Point mutations in a minibinder designed against a DUF2283 domain-containing protein

The target was a bacterial DUF2283 domain-containing protein, represented by the sequence: MAMQLNKQMIQACLGLSSELTKLPITHVRADYDKEADVLYLSFRKPQNATKTIESDDDILIRTDGDEIVGLTVLNAGSR

The starting design was a 77-residue minibinder with the sequence: SDPALQAVKRVLARFNVYAASGEVDRRVHGEFLREAAEARELARRIPLSSRRNARLFDRLMGRLMDALEEFAREHLQ

A model of the two together, with the target as the first chain:
């Protein structure tokens, strides 16, 4: 039973890696606030975002010029 | 659905982003305090839909107020 749960996690992570390697980024940090259901993503270290764009009520887009350097996703687990 | 719950989640997320930025601005901090108060007033006008959501609102509001107080103590003395 525990091995089956670990296999499902590994399968999900392999799918994630397939999508991540298509992006023009070399850094990903993910912090999940489970209680608030907010996912904080950063694509550069240090992030050094210069602007935050509030795209609708559920997404904050962190940018530096034309580059997206981070994303904050509200209600991430219920989307 | 629960507007006060969504409001406090949004204010908390926005404050966490601001606090991590390195920016220190007394006026911006005051705006977050006002937004927190507005979320609390919203909960009074439109009650949370369940006891679970009411408890979650209280916990997230507490986390927000604690973070705002800690920020002020560390940066706005």
């Amino acid at each position: 039973m525990a091995m089956q749960l670990n296999k499902q996690m590994i399968q999900a992570c392999l799918g994630l890696s397939s999508e991540l390697t298509k992006l023009p980024i070399t850094h990903v940090r993910a912090d999940y606030d489970k209680e608030a259901d907010v996912l904080y993503l950063s694509f550069r270290k240090p992030q050094n975002a210069t602007k935050t764009i509030e795209s609708d009520d559920d997404i904050l887009i962190r940018t530096d010029g034309d580059e997206i350097v981070g994303l904050t996703v509200l209600n991430a687990g219920s989307r | 659905s629960d507007p006060a719950l969504q409001a406090v989640k949004r204010v908390l997320a926005r404050f966490n982003v601001y606090a991590a930025s390195g920016e220190v601005d007394r006026r911006v901090h005051g705006e977050f305090l006002r937004e927190a108060a507005e979320a609390r007033e919203l909960a009074r006008r439109i009650p949370l839909s369940s006891r679970r959501n009411a408890r979650l609102f209280d916990r997230l509001m507490g986390r927000l107020m604690d973070a705002l107080e800690e920020f002020a103590r560390e940066h706005l003395q």

All structures and effects on binding were predicted in silico, and none was measured.

The first mutant changed Ala13 to Arg in helix 1 of the binder, and its predicted affinity for the target was far lower than that of the starting design. Ala13 had rested against Val38 and Leu74, hydrophobic residues on the target's strands. The mutant could not be placed reliably on the target, but a long, charged side chain probably fitted poorly where a methyl group had met a nonpolar surface. The starting design remained the current lead.

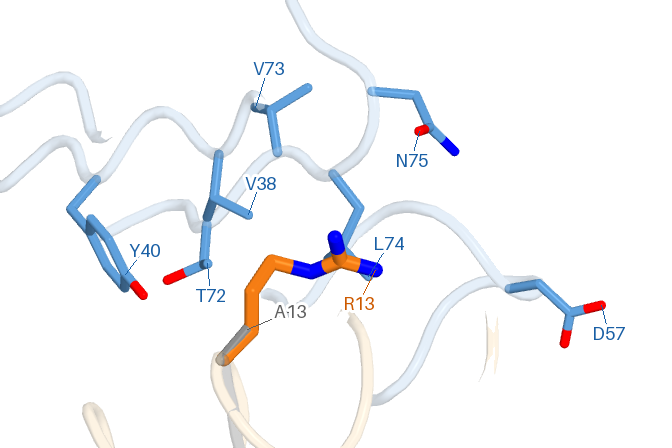
Ala13 to Arg, overlaid on the earlier design's pose, with the old side chain in gray, the new one in orange and target residues, including Val38, Tyr40 and Leu74, in blue. Dashes in these pictures mark polar contacts in a single prediction; the description keeps to bonds found in a majority of the models.

In comparison to the current lead, the binder carrying Arg63 to Gly in helix 3 showed a large loss of predicted affinity. Arg63 had formed salt bridges with the target's Asp33 and Glu35, and no dependable binding mode emerged without it. Glycine offers no charge to this acidic patch and also tends to destabilize helices, so either effect could have contributed. The mutation was discarded.

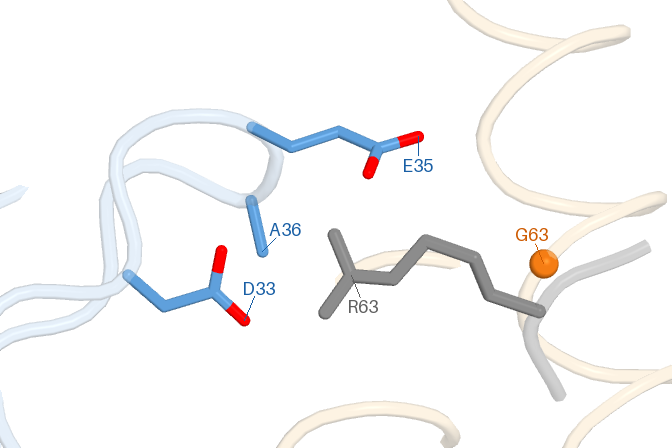
Arg63 to Gly, shown with target residues Asp33, Glu35 and Ala36.

The Lys9 to Gln mutant, in helix 1, was expected to bind less avidly than the current lead and was also set aside. Lys9 had lain against Ala36 in a target loop, whereas the mutant's position on the target was uncertain. The shorter, neutral glutamine may have lacked the reach of lysine, or its attraction to a largely acidic site.

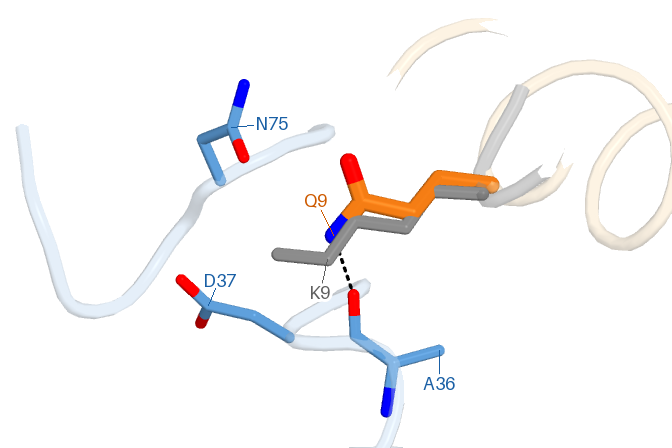
Lys9 to Gln, shown with target residues Ala36, Asp37 and Asn75.

With Arg10 to Tyr in helix 1, the modelled interaction lost strength against the current lead. Arg10 had made a salt bridge with the target's Glu54, donated a hydrogen bond to the backbone of Asp57, and packed against Asp57 and Leu74. The mutant's contacts could not be assigned, but a rigid, uncharged ring seemed unlikely to reproduce this combination. Arginine was retained.

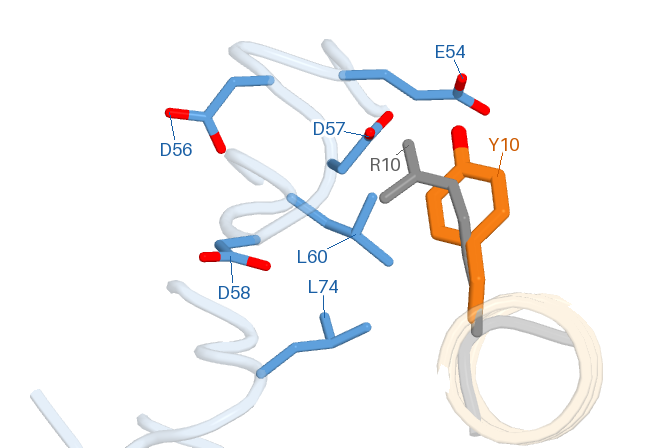
Arg10 to Tyr, with target residues including Glu54, Asp57 and Leu74.

For Ile46 to Leu, in a binder loop, predicted affinity was higher than that of the current lead. Neither residue made persistent contact with the target. Elsewhere, however, the binder's Lys9 gained a hydrogen bond to target Asn75, and its Arg14 began to pack against target Glu54. The altered branching may have adjusted how the binder presented helix 1, although any such effect was indirect. This mutant became the current lead.

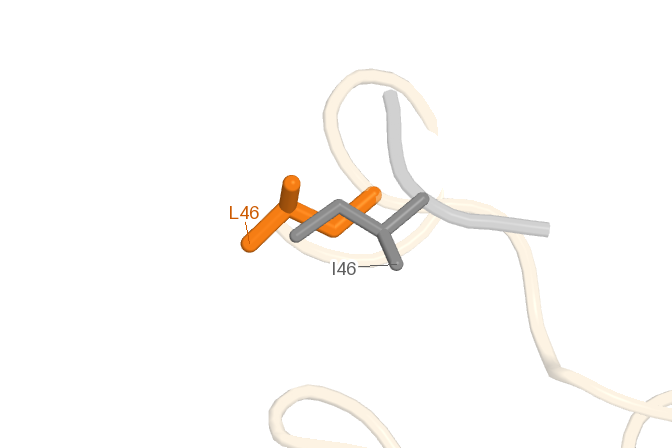
Ile46 to Leu, with no target residue near enough to be drawn.

Relative to this new lead, the binder carrying Gln6 to Gly in helix 1 showed a loss of computed affinity. Gln6 had been hydrogen-bonded to Asn75 in a target loop, while the glycine made no lasting contact. Removal of the amide was the simplest explanation, perhaps compounded by a more flexible helix, and the mutation was not kept.

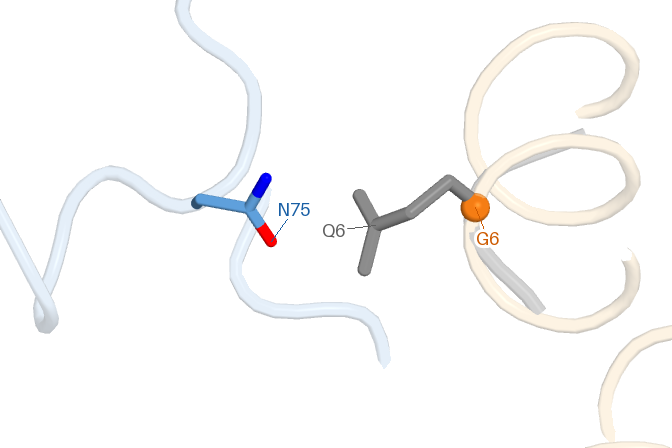
Gln6 to Gly, shown with target residue Asn75.

The Asn16 to Trp mutant, again in helix 1, was predicted to bind far less avidly than the current lead. Asn16 had both packed against the target's Tyr40 and formed a hydrogen bond with it. Tryptophan gave no credible model of the complex, possibly because its bulky indole could not occupy a space suited to a small polar amide. Asparagine stayed in place.

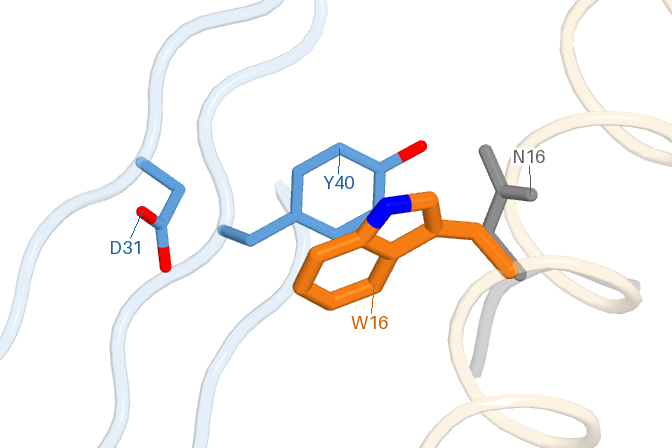
Asn16 to Trp, shown with target residues Asp31 and Tyr40.

The modelled interaction of the Lys9 to Val mutant was much weaker than that of the current lead, and the mutation was rejected. In the lead, Lys9 donated a hydrogen bond to target Asn75; with valine, the binder found no well-defined position. The short, branched side chain cannot make that bond, carries no charge and is less favorable in a helix, any of which may have mattered.

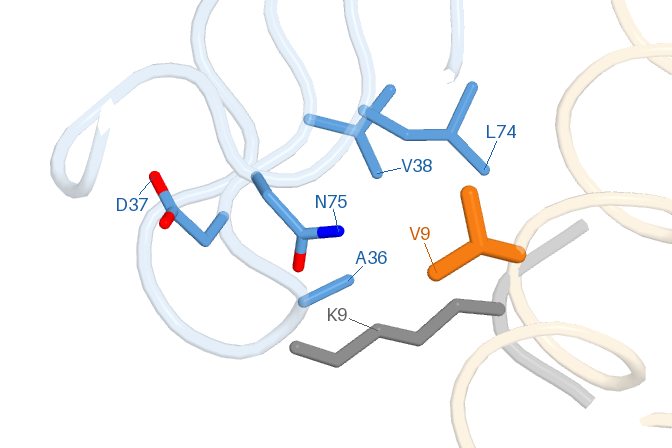
Lys9 to Val, overlaid on the earlier design's pose, with target residues including Ala36, Asp37 and Asn75.

For Leu56 to Phe in helix 3, predicted affinity fell far below that of the current lead. Leu56 had rested on Glu35 in a target loop, a residue whose methylene groups can support nonpolar packing despite its charge. The mutant's placement was unresolved, but the larger, flat ring presumably matched this surface less well. Leucine was kept.

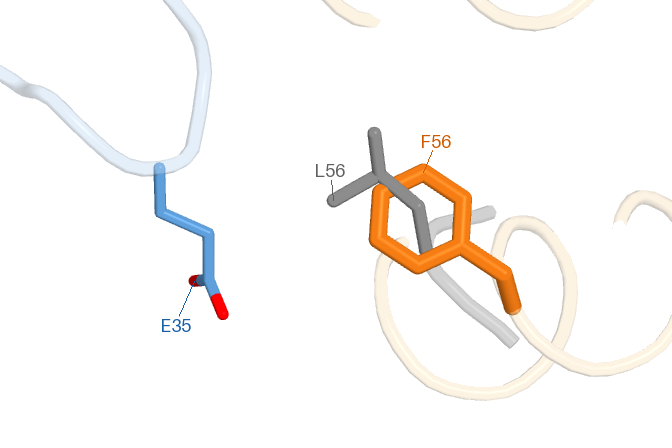
Leu56 to Phe, overlaid on the earlier design's pose, with target residue Glu35.

One helical turn further along, the binder carrying Leu60 to Phe showed a large loss of predicted affinity compared with the current lead. The binder's Leu60 had packed against Glu35 and Ala36 of the same target loop. No trustworthy complex was obtained with phenylalanine, which suggested little room for added bulk between helix and loop. The lead was unchanged.

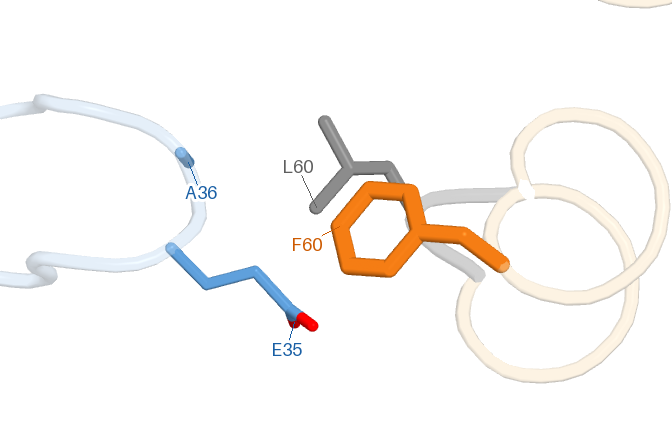
Binder Leu60 to Phe, overlaid on the earlier design's pose, with target residues Glu35 and Ala36.

The Asp25 to Ser mutant, in a binder loop, was expected to bind more avidly than the current lead. Neither side chain engaged the target consistently, so the contacts did not explain the gain. Removing a negative charge might have eased the approach to an acidic site, but this remained conjecture. The mutation was carried forward together with Ile46 to Leu.

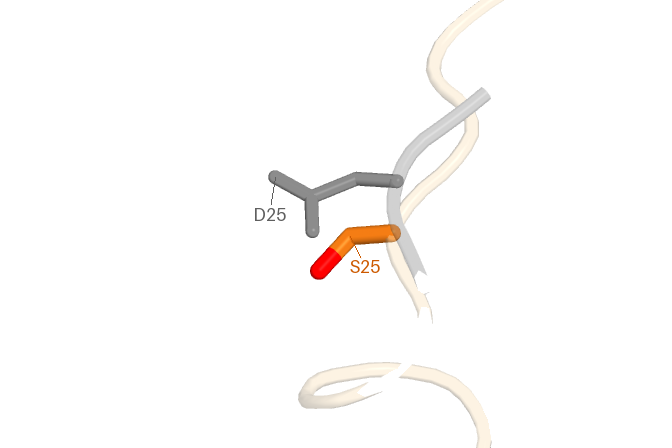
Asp25 to Ser, with no target residue near enough to be drawn.

With Arg14 to Tyr in helix 1, the computed interaction lost a great deal of strength against the current lead. Arg14 had formed a salt bridge with target Glu54 and packed against both that residue and the target's Leu60. The mutant could not be positioned with any certainty. Tyrosine can offer packing but no positive charge, so loss of the ion pair was a plausible cause, and arginine was retained.

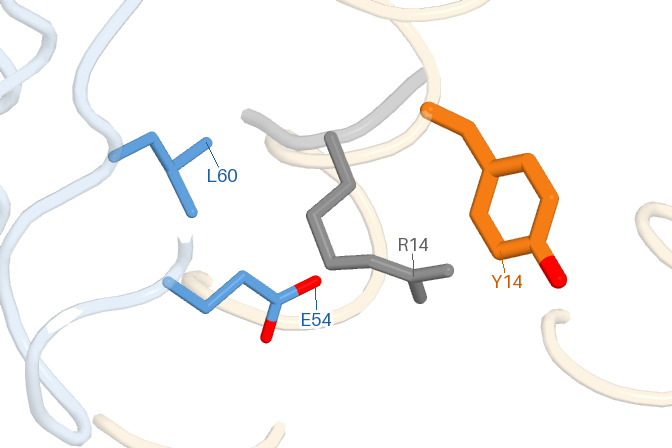
Arg14 to Tyr, overlaid on the earlier design's pose, with target residues Glu54 and Leu60.

Val17 to Glu, also in helix 1, gave far lower predicted affinity than the current lead and was dropped. Val17 had sat against Tyr40 and Arg62 on the target's strands. Although glutamate might in principle have paired with that arginine, no reliable bound arrangement appeared. The position seemed to call for nonpolar packing, where a partly buried carboxylate would be costly to strip of water.

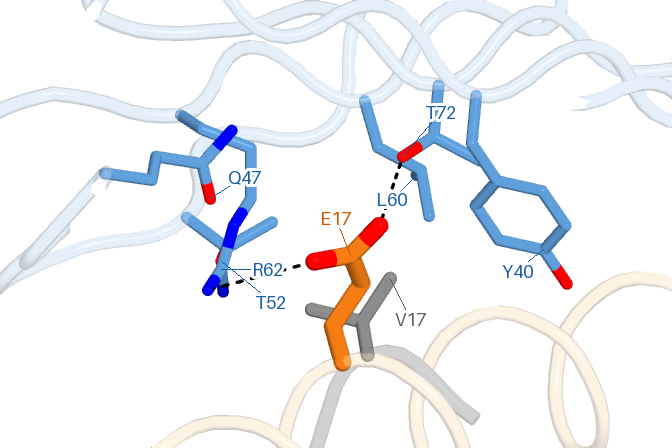
Val17 to Glu, with target residues including Tyr40, Leu60 and Arg62.

In comparison to the current lead, the binder carrying Lys9 to Leu showed a steep loss of predicted affinity. Lys9 had touched target Ala36 while hydrogen-bonding to Asn75, and the mutant's binding mode was left undefined. Because leucine suits helices well, poor helix formation could hardly explain the losses with glutamine, valine and leucine together. More probably all lacked the long reach and terminal charge of lysine, which was kept.

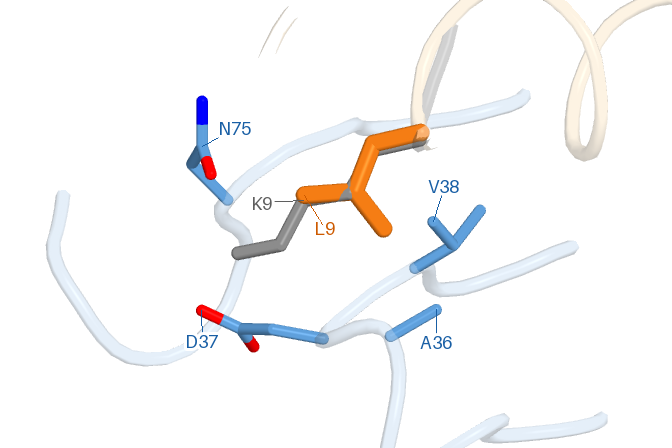
Lys9 to Leu, overlaid on the earlier design's pose, with target residues Ala36, Asp37, Val38 and Asn75.

The Val17 to Leu mutant was predicted to bind more avidly than the current lead. Leucine preserved the packing against target Tyr40 and Arg62, while neighboring contacts shifted. The binder's Ala13 now met Tyr40 in place of Val38 and Leu74, and its Arg14 no longer packed against target Leu60. A somewhat longer side chain that remained nonpolar, and that favors helices more than valine does, may have seated helix 1 better on the strands. This mutant became the current lead.

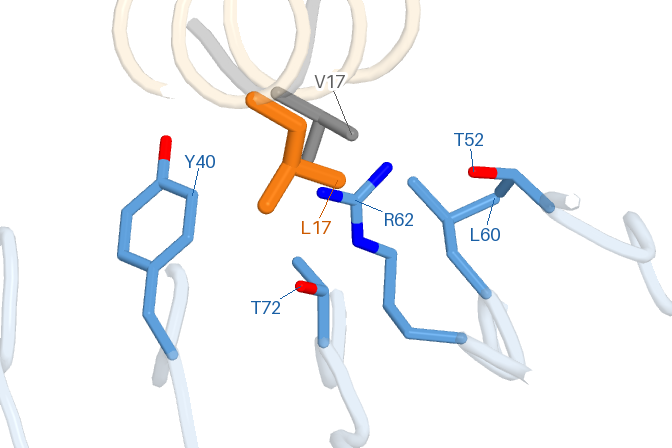
Val17 to Leu, with target residues including Tyr40, Leu60 and Arg62.

The modelled interaction made by the Leu56 to Tyr mutant lost strength against this lead. Tyrosine still packed on target Glu35 and added a hydrogen bond to its backbone, but the binder's Ala13 lost contact with target Tyr40. Accommodating the ring on helix 3 may therefore have disturbed helix 1, at a cost that the new bond did not repay. The mutation was not adopted.

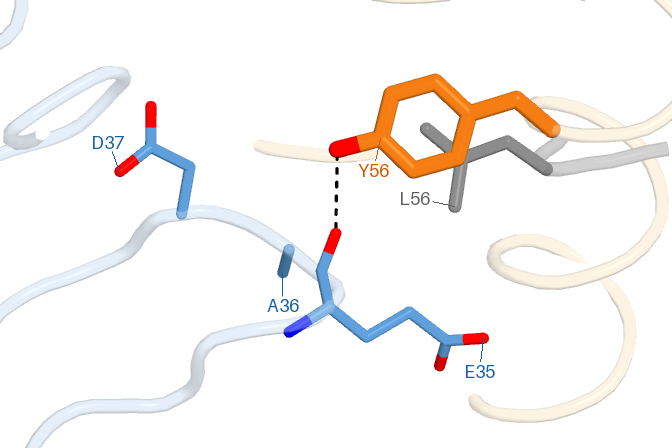
Leu56 to Tyr, shown with target residues Glu35, Ala36 and Asp37.

Leu56 to Phe was then tried again, now alongside Ser25 and Leu17, and its predicted affinity was far lower than that of the current lead. Where leucine had packed against target Glu35, phenylalanine once more yielded no dependable complex. Both aromatic residues thus appeared ill-suited here, with the hydrogen bond from tyrosine perhaps softening the penalty. Leu56 remained.

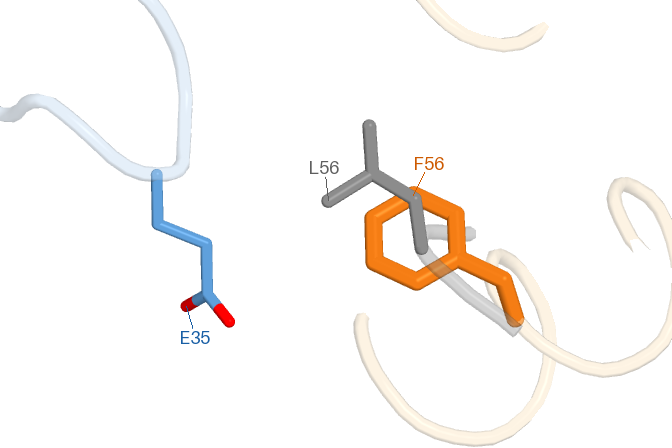
Leu56 to Phe, superimposed on the earlier design's pose beside target residue Glu35.

Compared with the current lead, the binder carrying Arg59 to Tyr in helix 3 showed a large loss of computed affinity. Arg59 had packed against target Glu35 and formed a salt bridge with it. Tyrosine kept only the packing, and the binder's Leu60 also lost its contact with Glu35. This suggested that touching the glutamate was no substitute for pairing with its charge, and the mutation was discarded.

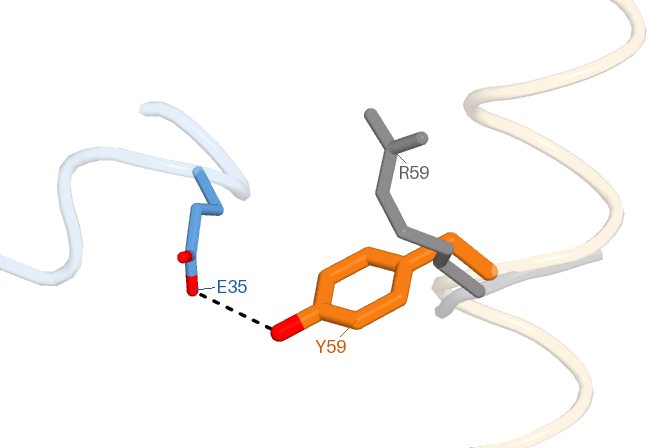
Arg59 to Tyr, shown with target residue Glu35.

The Asn16 to Ile mutant was expected to bind much less avidly than the current lead and was rejected. Isoleucine cannot supply the side-chain hydrogen bond that Asn16 made to target Tyr40, and the mutant had no clear placement. Since isoleucine is much nearer to asparagine in size than tryptophan is, the two losses together pointed to a need for the small polar amide, beyond simply avoiding bulk.

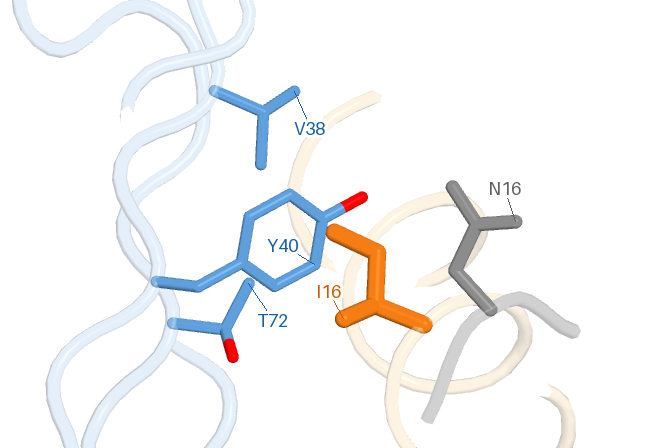
Asn16 to Ile, overlaid on the earlier design's pose, with target residues Val38, Tyr40 and Thr72.

The best design overall combined Val17 to Leu, Asp25 to Ser and Ile46 to Leu. Its interface was modelled with confidence, and it was predicted to bind far better than the starting design. Its sequence was: SDPALQAVKRVLARFNLYAASGEVSRRVHGEFLREAAEARELARRLPLSSRRNARLFDRLMGRLMDALEEFAREHLQ

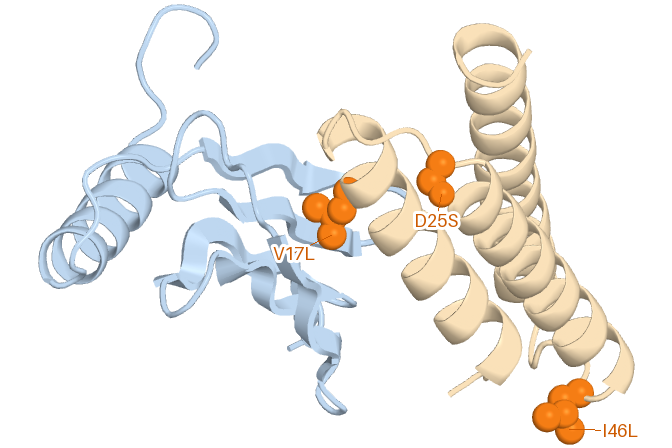
The final complex, with the target in pale blue, the binder in pale orange and the side chains that differ from the starting design as orange spheres.

Taken together, the predictions favored a binder that met this target's acidic residues with positive charges from two helices. On helix 1, Arg10 and Arg14 paired with target Glu54. On helix 3, Arg59 paired with target Glu35, and Arg63 with both Asp33 and Glu35. The models also favored polar side chains of suitable reach, namely Gln6 and Lys9 for hydrogen bonds to target Asn75, with Lys9 also reaching the backbone of Ala36, and Asn16 for a hydrogen bond to target Tyr40.

Among these polar contacts, aliphatic residues were preferred: a small alanine at binder position 13, leucine at 17 against target Tyr40 and Arg62, and leucines at 56 and 60 against the target loop bearing Glu35 and Ala36. The binder's Ser25 and Leu46 were favored without any stable contact of their own. The changes to avoid, according to the predictions, were removing the interface's positive charges or hydrogen-bonding amides, placing arginine at 13 or glutamate at 17, and introducing aromatic rings, which lowered predicted affinity at every position where they were tried.